# A nanobody against an SCP2 domain-containing protein

The target is an SCP2 domain-containing protein from Verrucomicrobiota.

Target sequence: MNALETLIAEAATRRLGGAGRVTALTLGTEDVDVTVELDGQPAPVSFRAEGLRWSVQGGDFRLTFAAARCSLPWLHALLQAWAEKTGRTVTFPDELRFLPLKLRLRRAD

Starting nanobody, numbered sequentially along the chain: QVQLQESGGGLVQAGGSLRLSCTASGRTSLILEMGWFRQAPGKDREFVAAIKWRSGSTDNAGSVKGRFTISRDNAKNTVYLQMNSLKPEDTAVYYCAALARRGPGSTYTDEYWGQGTQVTVSS

Backbone model:
């Protein structure tokens, strides 16, 4: 993992709140692959998001994705329901720490 | 539309200080954020510090927190990186980057990079 991928993996692990740890993360220009060791799971769980785009609106940093997958079938089903409910969009207050992502990922048209 | 030129790199002893400059030219009114990145030999480019163009608010990578300070001079369209308490690990090519709107009022942005300036910290 490069420095940016490591920072994202550490931030994601903190968001798991002790339920697991991100052990690998590969960030492309419009996709991401993540490997997570979840408590109670005998094998690592993988996630993939595709068609990643970013934008800033009204002081919010927005990430959209076209598709997201998980290797664990029941969690994949929950991921699909969540993706439909959110409109495939994740929103954060815009912060300068997102500059490396803005420069690496493709922006929304 | 925006050109960036770094300067101020060089050779300095450990514990020393150096100030890098990045001068923006072209459509500089469209700049939203600027930042400094660095790349050591055999490593990927890593984030160092960033500044919001309008508000002047800043953020630093944890590895340089307390030692490096990013600032700007509005009159000169220039961003600075003040590097104090330099360590051999800070040896890298330092790049300036800008995120700018494609046009006035546009929600689309483009990224611009300088050519880089070498910083070498000797022990």
């Amino acid at each position: 993992m490069n420095a940016l991928e490591t920072l994202i993996a550490e931030a994601a692990t903190r968001r798991l709140g002790g339920a697991g740890r991100v052990t690998a993360l590969t960030l492309g220009t419009e996709d991401v692959d993540v490997t997570v060791e979840l408590d109670g799971q005998p094998a690592p769980v993988s996630f993939r998001a595709e068609g990643l785009r970013w934008s800033v609106q009204g002081g919010d940093f927005r990430l959209t994705f076209a598709a997201a997958r998980c290797s664990l079938p029941w969690l994949h089903a929950l991921l699909q329901a969540w993706a439909e409910k959110t409109g495939r969009t994740v929103t954060f207050p815009d912060e300068l720490r997102f500059l490396p992502l803005k420069l690496r990922l493709r922006r929304a048209d | 539309q925006v050109q960036l030129q770094e300067s101020g790199g060089g050779l300095v002893q450990a514990g020393g200080s150096l100030r890098l400059s990045c001068t923006a030219s072209g459509r500089t009114s469209l700049i939203l954020e600027m930042g400094w990145f660095r790349q050591a030999p055999g490593k990927d480019r890593e984030f160092v510090a960033a500044i919001k163009w309008r508000s002047g608010s800043t953020d630093n990578a944890g590895s340089v927190k307390g030692r490096f300070t990013i600032s700007r001079d509005n009159a000169k369209n220039t961003v600075y990186l003040q590097m104090n308490s330099l360590k051999p690990e800070d040896t890298a090519v330092y790049y300036c980057a800008a995120l700018a709107r494609r046009g006035p009022g546009s929600t689309y942005t483009d990224e611009y990079w300088g050519q880089g300036t070498q910083v070498t910290v000797s022990s």

All structures and binding effects described here are computed, and none has been measured.

## CDR3 beside the target's strands

The first variant is T109→E. In the starting design, which serves as the baseline, binder T109 makes a backbone hydrogen bond to target R107. Predicted affinity is essentially unchanged. The glutamate keeps that bond and reaches target W54 and V56, while binder F37 loses contact with target L99. A charged group may gain little from lying against these hydrophobic side chains. The mutation is not kept.

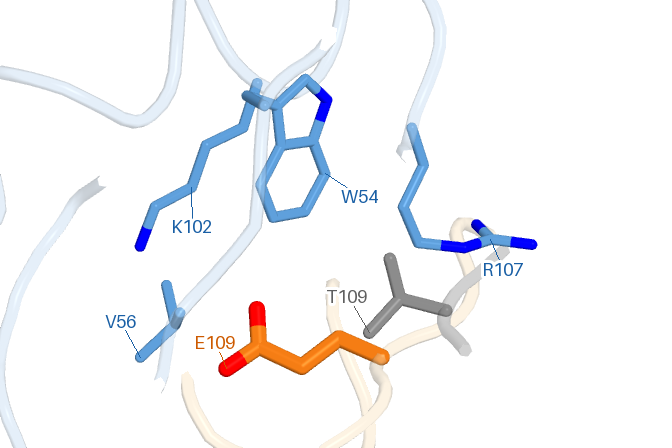
T109→E near target W54, V56, K102 and R107, with the old side chain gray, the new one orange and target residues blue. Each close-up shows one of several predicted models, with close polar atoms joined by dashes; the text goes by what most predictions agree on, which may be fewer bonds.

## CDR1 and the helical surface

G35→M adds a long, flexible side chain where the binder's glycine only grazes target L99. The variant ranks lower, and the calculation cannot place it reliably on the target. There may be no room for methionine between the two proteins.

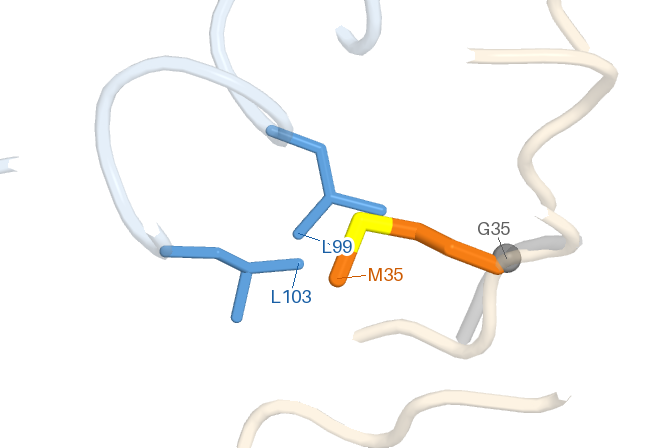
G35→M laid onto the baseline pose, with target L99 and L103.

G35→Y puts an aromatic ring at the same spot, next to target L99. This is disfavored by the calculation, and the binding arrangement is again uncertain. Crowding would explain both results, although no dependable contacts are available to confirm it.

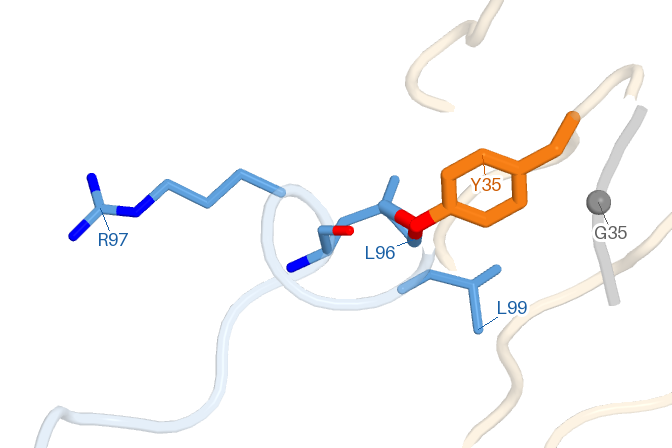
G35→Y with target L96, R97 and L99.

The next variant is E33→W + M34→I + A98→F. Binder E33 forms a salt bridge with target K102 and rests against L96, though it also lies near the like-charged D94. Binder M34 and A98 brush target L99 and L103, respectively. Predicted affinity decreases, and no well-defined complex emerges. The missing salt bridge or the bulk of the new rings could be responsible, but their effects cannot be separated.

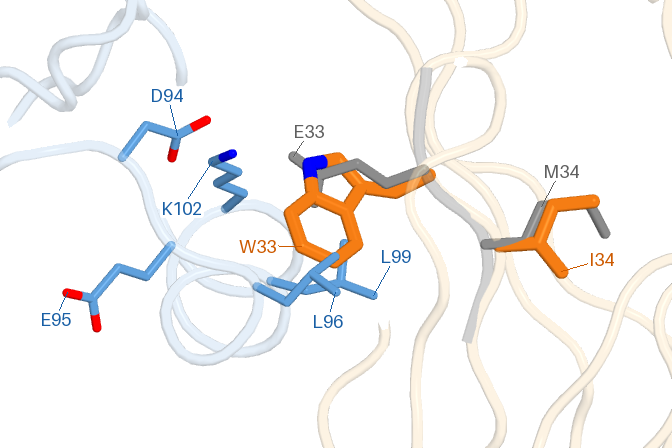
E33→W and M34→I laid onto the baseline pose, with target D94, L96, L99 and K102.

## CDR3 against the target's leucines

S55→D + L99→I + E111→P alters both CDR2 and CDR3. Binder S55 has no consistent partner, and binder L99 lies against target W54 and K102. Binder E111 contacts target L103 and forms a salt bridge with R107. The combination is favored by the calculation and becomes the baseline.

The new I99 retains the leucine's contacts and adds target L99 and L103, and binder A97 now meets L103 as well. P111 gives up the salt bridge and only skims the target, while D55 makes no lasting contact. Closer hydrophobic packing plausibly outweighs the lost charge pair, and proline may stiffen the loop, but no single mutation can be credited.

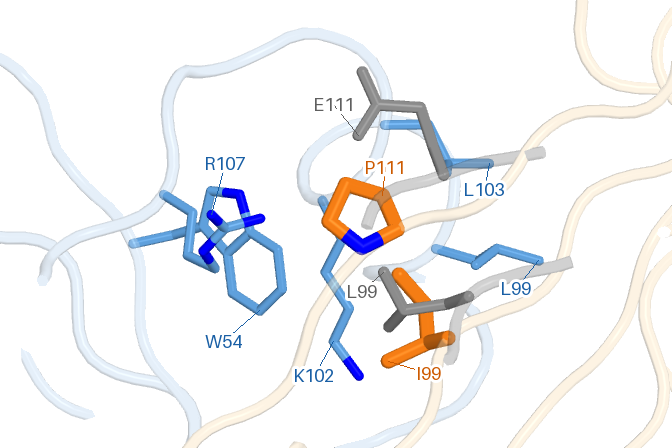
L99→I and E111→P with target W54, L99, K102, L103 and R107.

## CDR1 and its neighbors

E33→M replaces the binder glutamate that pairs with target K102 and sits by L96 and D94. Predicted affinity decreases sharply, and the model no longer settles on a pose. Methionine could still cover a leucine and would remove any repulsion from D94, but it cannot pair with lysine. Since this mutation is made alone, it suggests that the carboxylate is important.

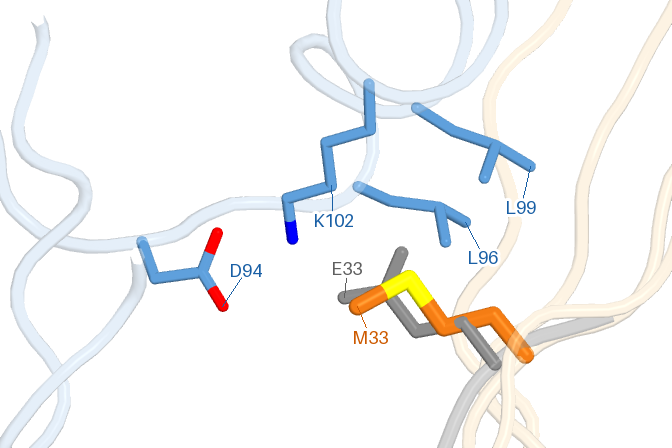
E33→M with target D94, L96, L99 and K102.

E33→R + A50→P + S57→A reverses the charge facing target K102. It also changes binder A50, which rests on target L96, and S57, which just reaches that leucine. The variant ranks far lower, with no trustworthy model of the complex. Arginine might suit target D94 but would be expected to repel K102, and proline may distort the binder strand carrying position 50.

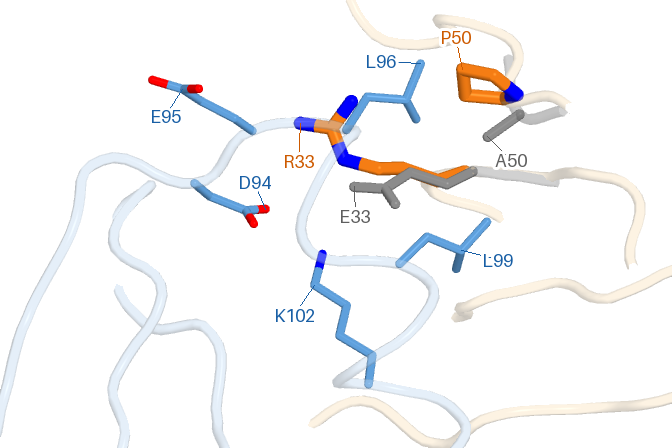
E33→R and A50→P laid onto the baseline pose, with target D94, E95, L96, L99 and K102.

G35→R + S57→Y + P111→L enlarges binder residues that touch the target only lightly: G35 at target L99, S57 at L96, and P111 at L103 and R107. The calculation strongly disfavors it and leaves the binder's placement unresolved. An arginine forced among the target's leucines is a likely cause, given the earlier results at position 35, though the other mutations may contribute.

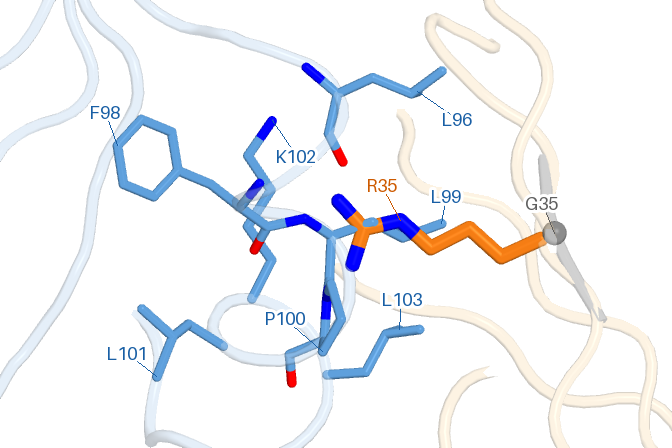
G35→R laid onto the baseline pose, with target L96, L99, P100, K102 and L103.

In G35→I + D59→Y + D110→N, the binder glycine by target L99 changes along with D59, which contacts target L96, and D110, which forms a salt bridge with target R107. Predicted affinity decreases greatly, and the pose is indeterminate. Crowding at position 35 and loss of the charge pair are both plausible, so little can be concluded about tyrosine at 59.

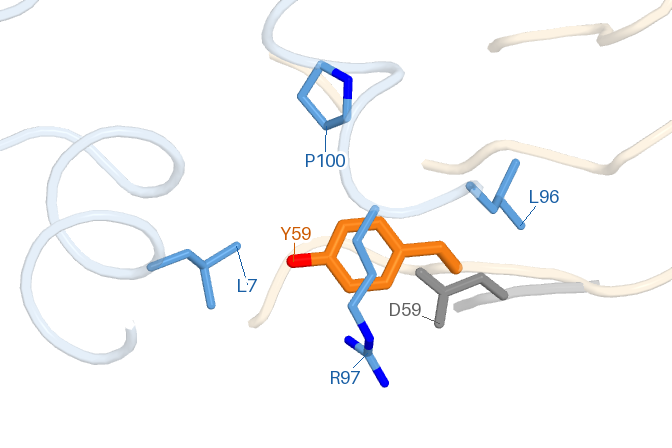
D59→Y with target L7, L96, R97 and P100.

G35→N + S57→Y + R102→K again alters the binder's light contacts with target L99 and L96. It also exchanges binder R102, which lies near the like-charged target R107. This variant ranks much lower and yields no reliable complex. Lysine would preserve any repulsion, and even asparagine may be too large at position 35, but the cause is not isolated.

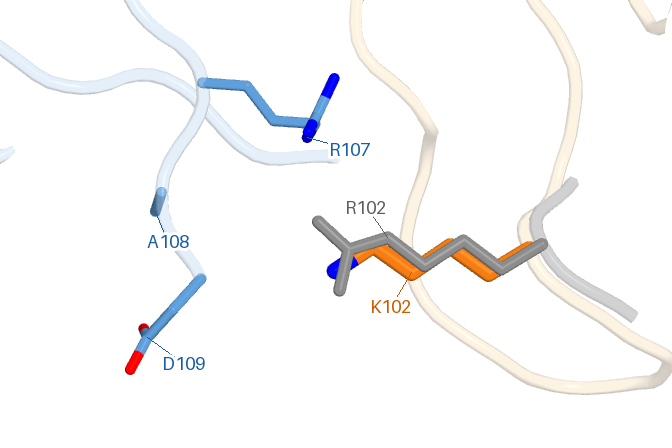
R102→K laid onto the baseline pose, with target R107, A108 and D109.

G35→L, made alone, offers a leucine to the target L99 that the glycine hardly reaches. It is strongly disfavored, and its docking is uncertain. Leucine matches this surface chemically, so size or backbone geometry is the more likely obstacle. A faint contact does not necessarily mean there is space to fill.

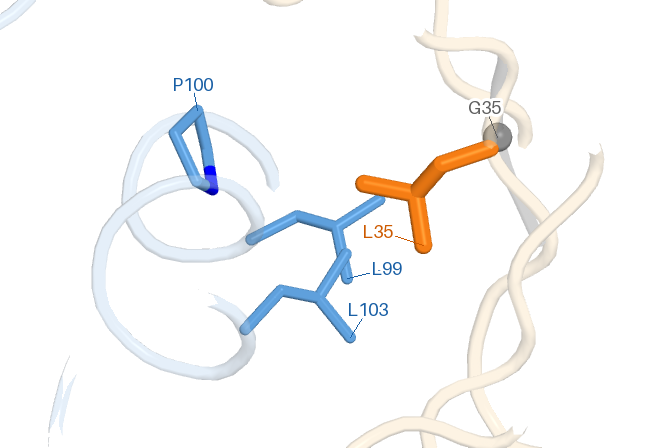
G35→L laid onto the baseline pose, with target L99, P100 and L103.

## The CDR2 and CDR3 flanks

D59→I changes the binder aspartate lying against target L96. Predicted affinity increases, and this variant becomes the baseline. Isoleucine contacts both L96 and target R97, probably because a branched hydrocarbon suits a leucine and the aliphatic stem of an arginine better than a carboxylate does. CDR3 contacts also shift: binder Y108 meets target W54 and V56, P111 sits more firmly on target L103, and I99 loses target K102.

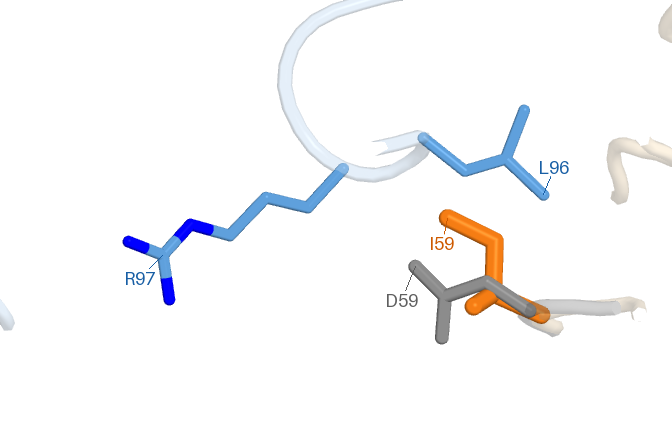
D59→I with target L96 and R97.

T109→L returns to the binder threonine whose backbone bonds to target R107. The variant ranks higher and is carried forward. Leucine preserves the hydrogen bond and covers target W54 and V56, taking over from binder Y108, which now lies against target D109. Binder I99 regains target K102, while the P111 contact with target L103 weakens.

Glutamate at position 109 reached the same tryptophan and valine with no predicted benefit, albeit on an earlier baseline. The comparison suggests that this patch rewards a nonpolar side chain, and that contact alone is not enough.

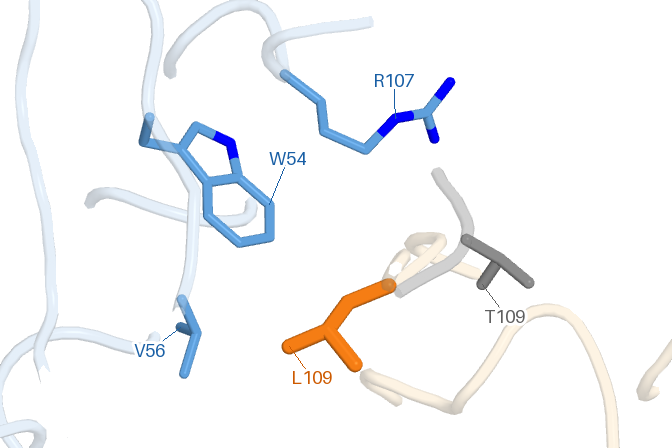
T109→L with target W54, V56 and R107.

## Charged contacts and the interface rim

E33→D + L109→F + D110→K changes the binder's salt-bridge partners for target K102 and R107, together with the leucine covering target W54 and V56. Predicted affinity decreases steeply. The shorter D33 contacts target L96 and L99 but no longer pairs with K102, and K110 makes only a marginal contact with R107. F109 keeps the same partners as leucine. The lost salt bridges are therefore the likeliest explanation, although their shares are unknown and an effect of phenylalanine is not excluded.

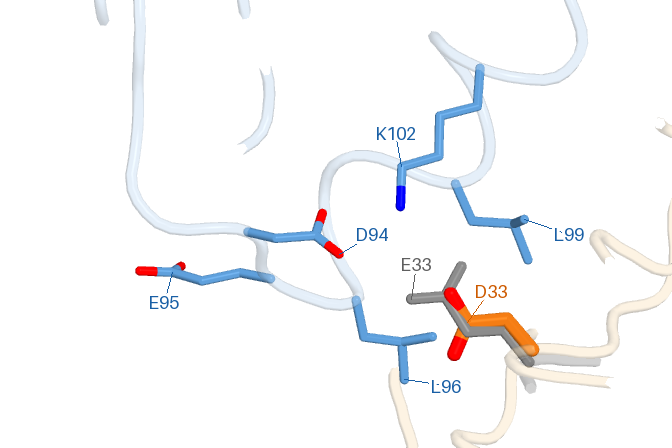
E33→D with target D94, L96, L99 and K102.

G103→S modifies a binder CDR3 residue with no persistent target contact. The ranking hardly moves, and the baseline stays. Serine also finds no steady partner, so this glycine, unlike G35, appears to have room for a small side chain without gaining from it.

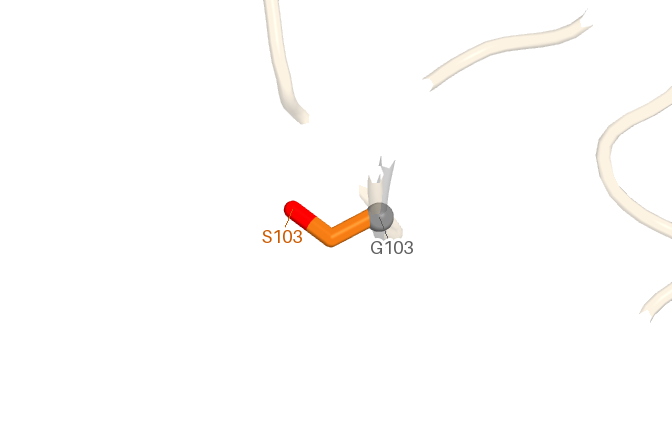
G103→S, with no target residue close enough to be drawn.

I59→R puts a positive charge in place of the binder isoleucine that contacts target L96 and R97. The calculation disfavors it by a wide margin. Arginine forms a salt bridge with target E95, but it leaves L96 and lies against the like-charged R97. Binder I99 also loses target W54. The new charge pair apparently cannot compensate for the repulsion and lost packing.

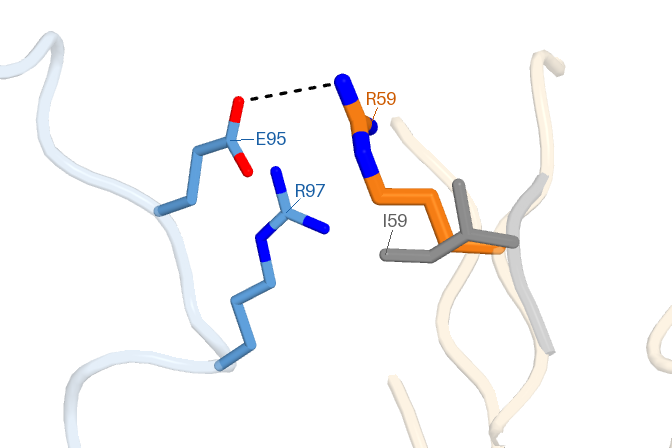
I59→R with target E95 and R97, the baseline binder laid onto the variant's pose.

K52→R exchanges a binder lysine that, in this baseline, rests against target L96. Predicted affinity stays about level, and lysine is retained. Arginine makes the same contact, presumably because either residue can present an aliphatic stem to the leucine.

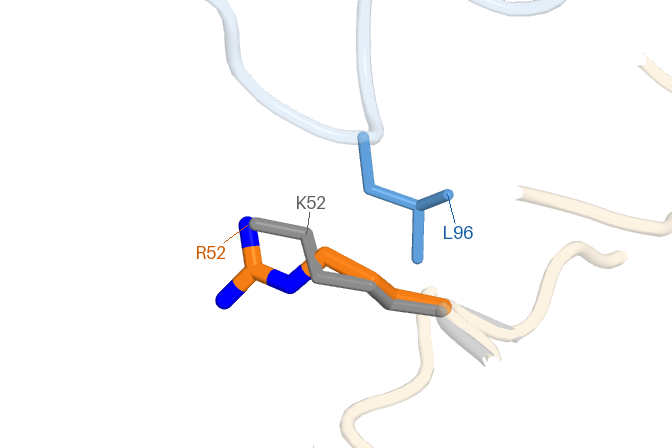
K52→R with target L96.

S57→T adds a methyl group to the binder serine at the fringe of target L96. The variant ranks alongside the baseline and is not adopted. Threonine's contact is just as faint, so the extra methyl probably buries little surface.

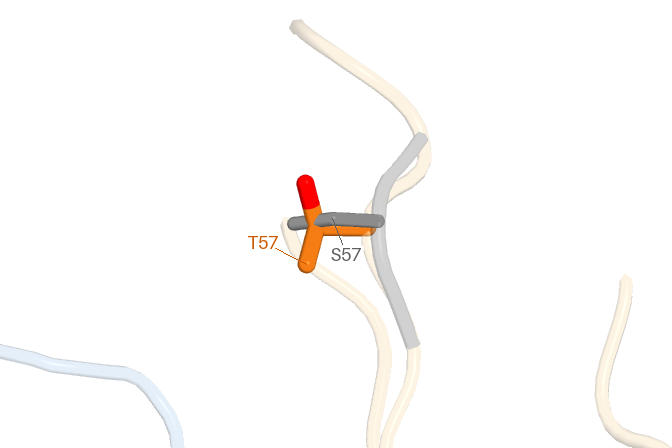
S57→T, with no target residue close enough to be drawn.

## The assembled interface

The best design carries S55→D + D59→I + L99→I + T109→L + E111→P. It ranks far higher than the starting nanobody, and its interface is predicted with confidence.

Final sequence: QVQLQESGGGLVQAGGSLRLSCTASGRTSLILEMGWFRQAPGKDREFVAAIKWRDGSTINAGSVKGRFTISRDNAKNTVYLQMNSLKPEDTAVYYCAAIARRGPGSTYLDPYWGQGTQVTVSS

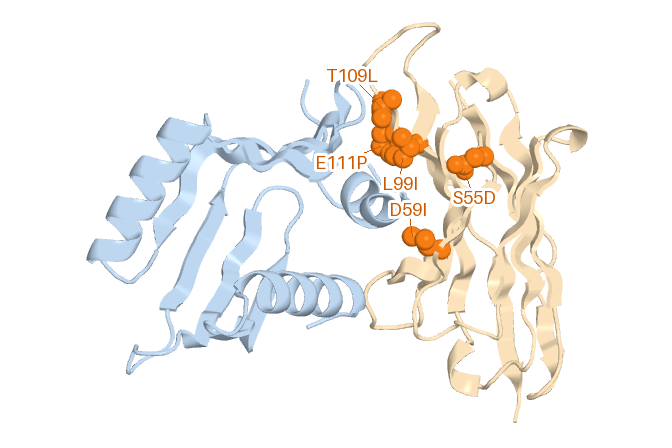
The final complex, with the target pale blue, the binder pale orange and the side chains that differ from the start as orange spheres.

The predictions favor hydrophobic coverage of the target's helical residues L96, L99, P100 and L103, extending to W54 and V56 on its strands. Binder I99 spans target W54, L99, K102 and L103, supported by binder F37, F47, A97 and W113 around target P100 and L103. Binder A50 and K52 cover target L96. The clearest individual gains come from aliphatic side chains on the flanks: isoleucine at binder 59 against target L96 and R97, and leucine at binder 109 against target W54 and V56.

The preferred designs also pair acids with the target's basic residues. Binder E33 reaches target K102, which aspartate does not do in the one variant containing it. Binder D110 pairs with target R107, though its value is never tested alone. The backbone at binder 109 also bonds to R107, and binder D44 hydrogen-bonds to target N2.

The calculations argue against replacing binder G35 or E33, placing arginine at binder 59 beside target R97, or giving up both salt bridges together. Conservative mutations at binder positions 52, 57 and 103 are tolerated but bring no predicted gain.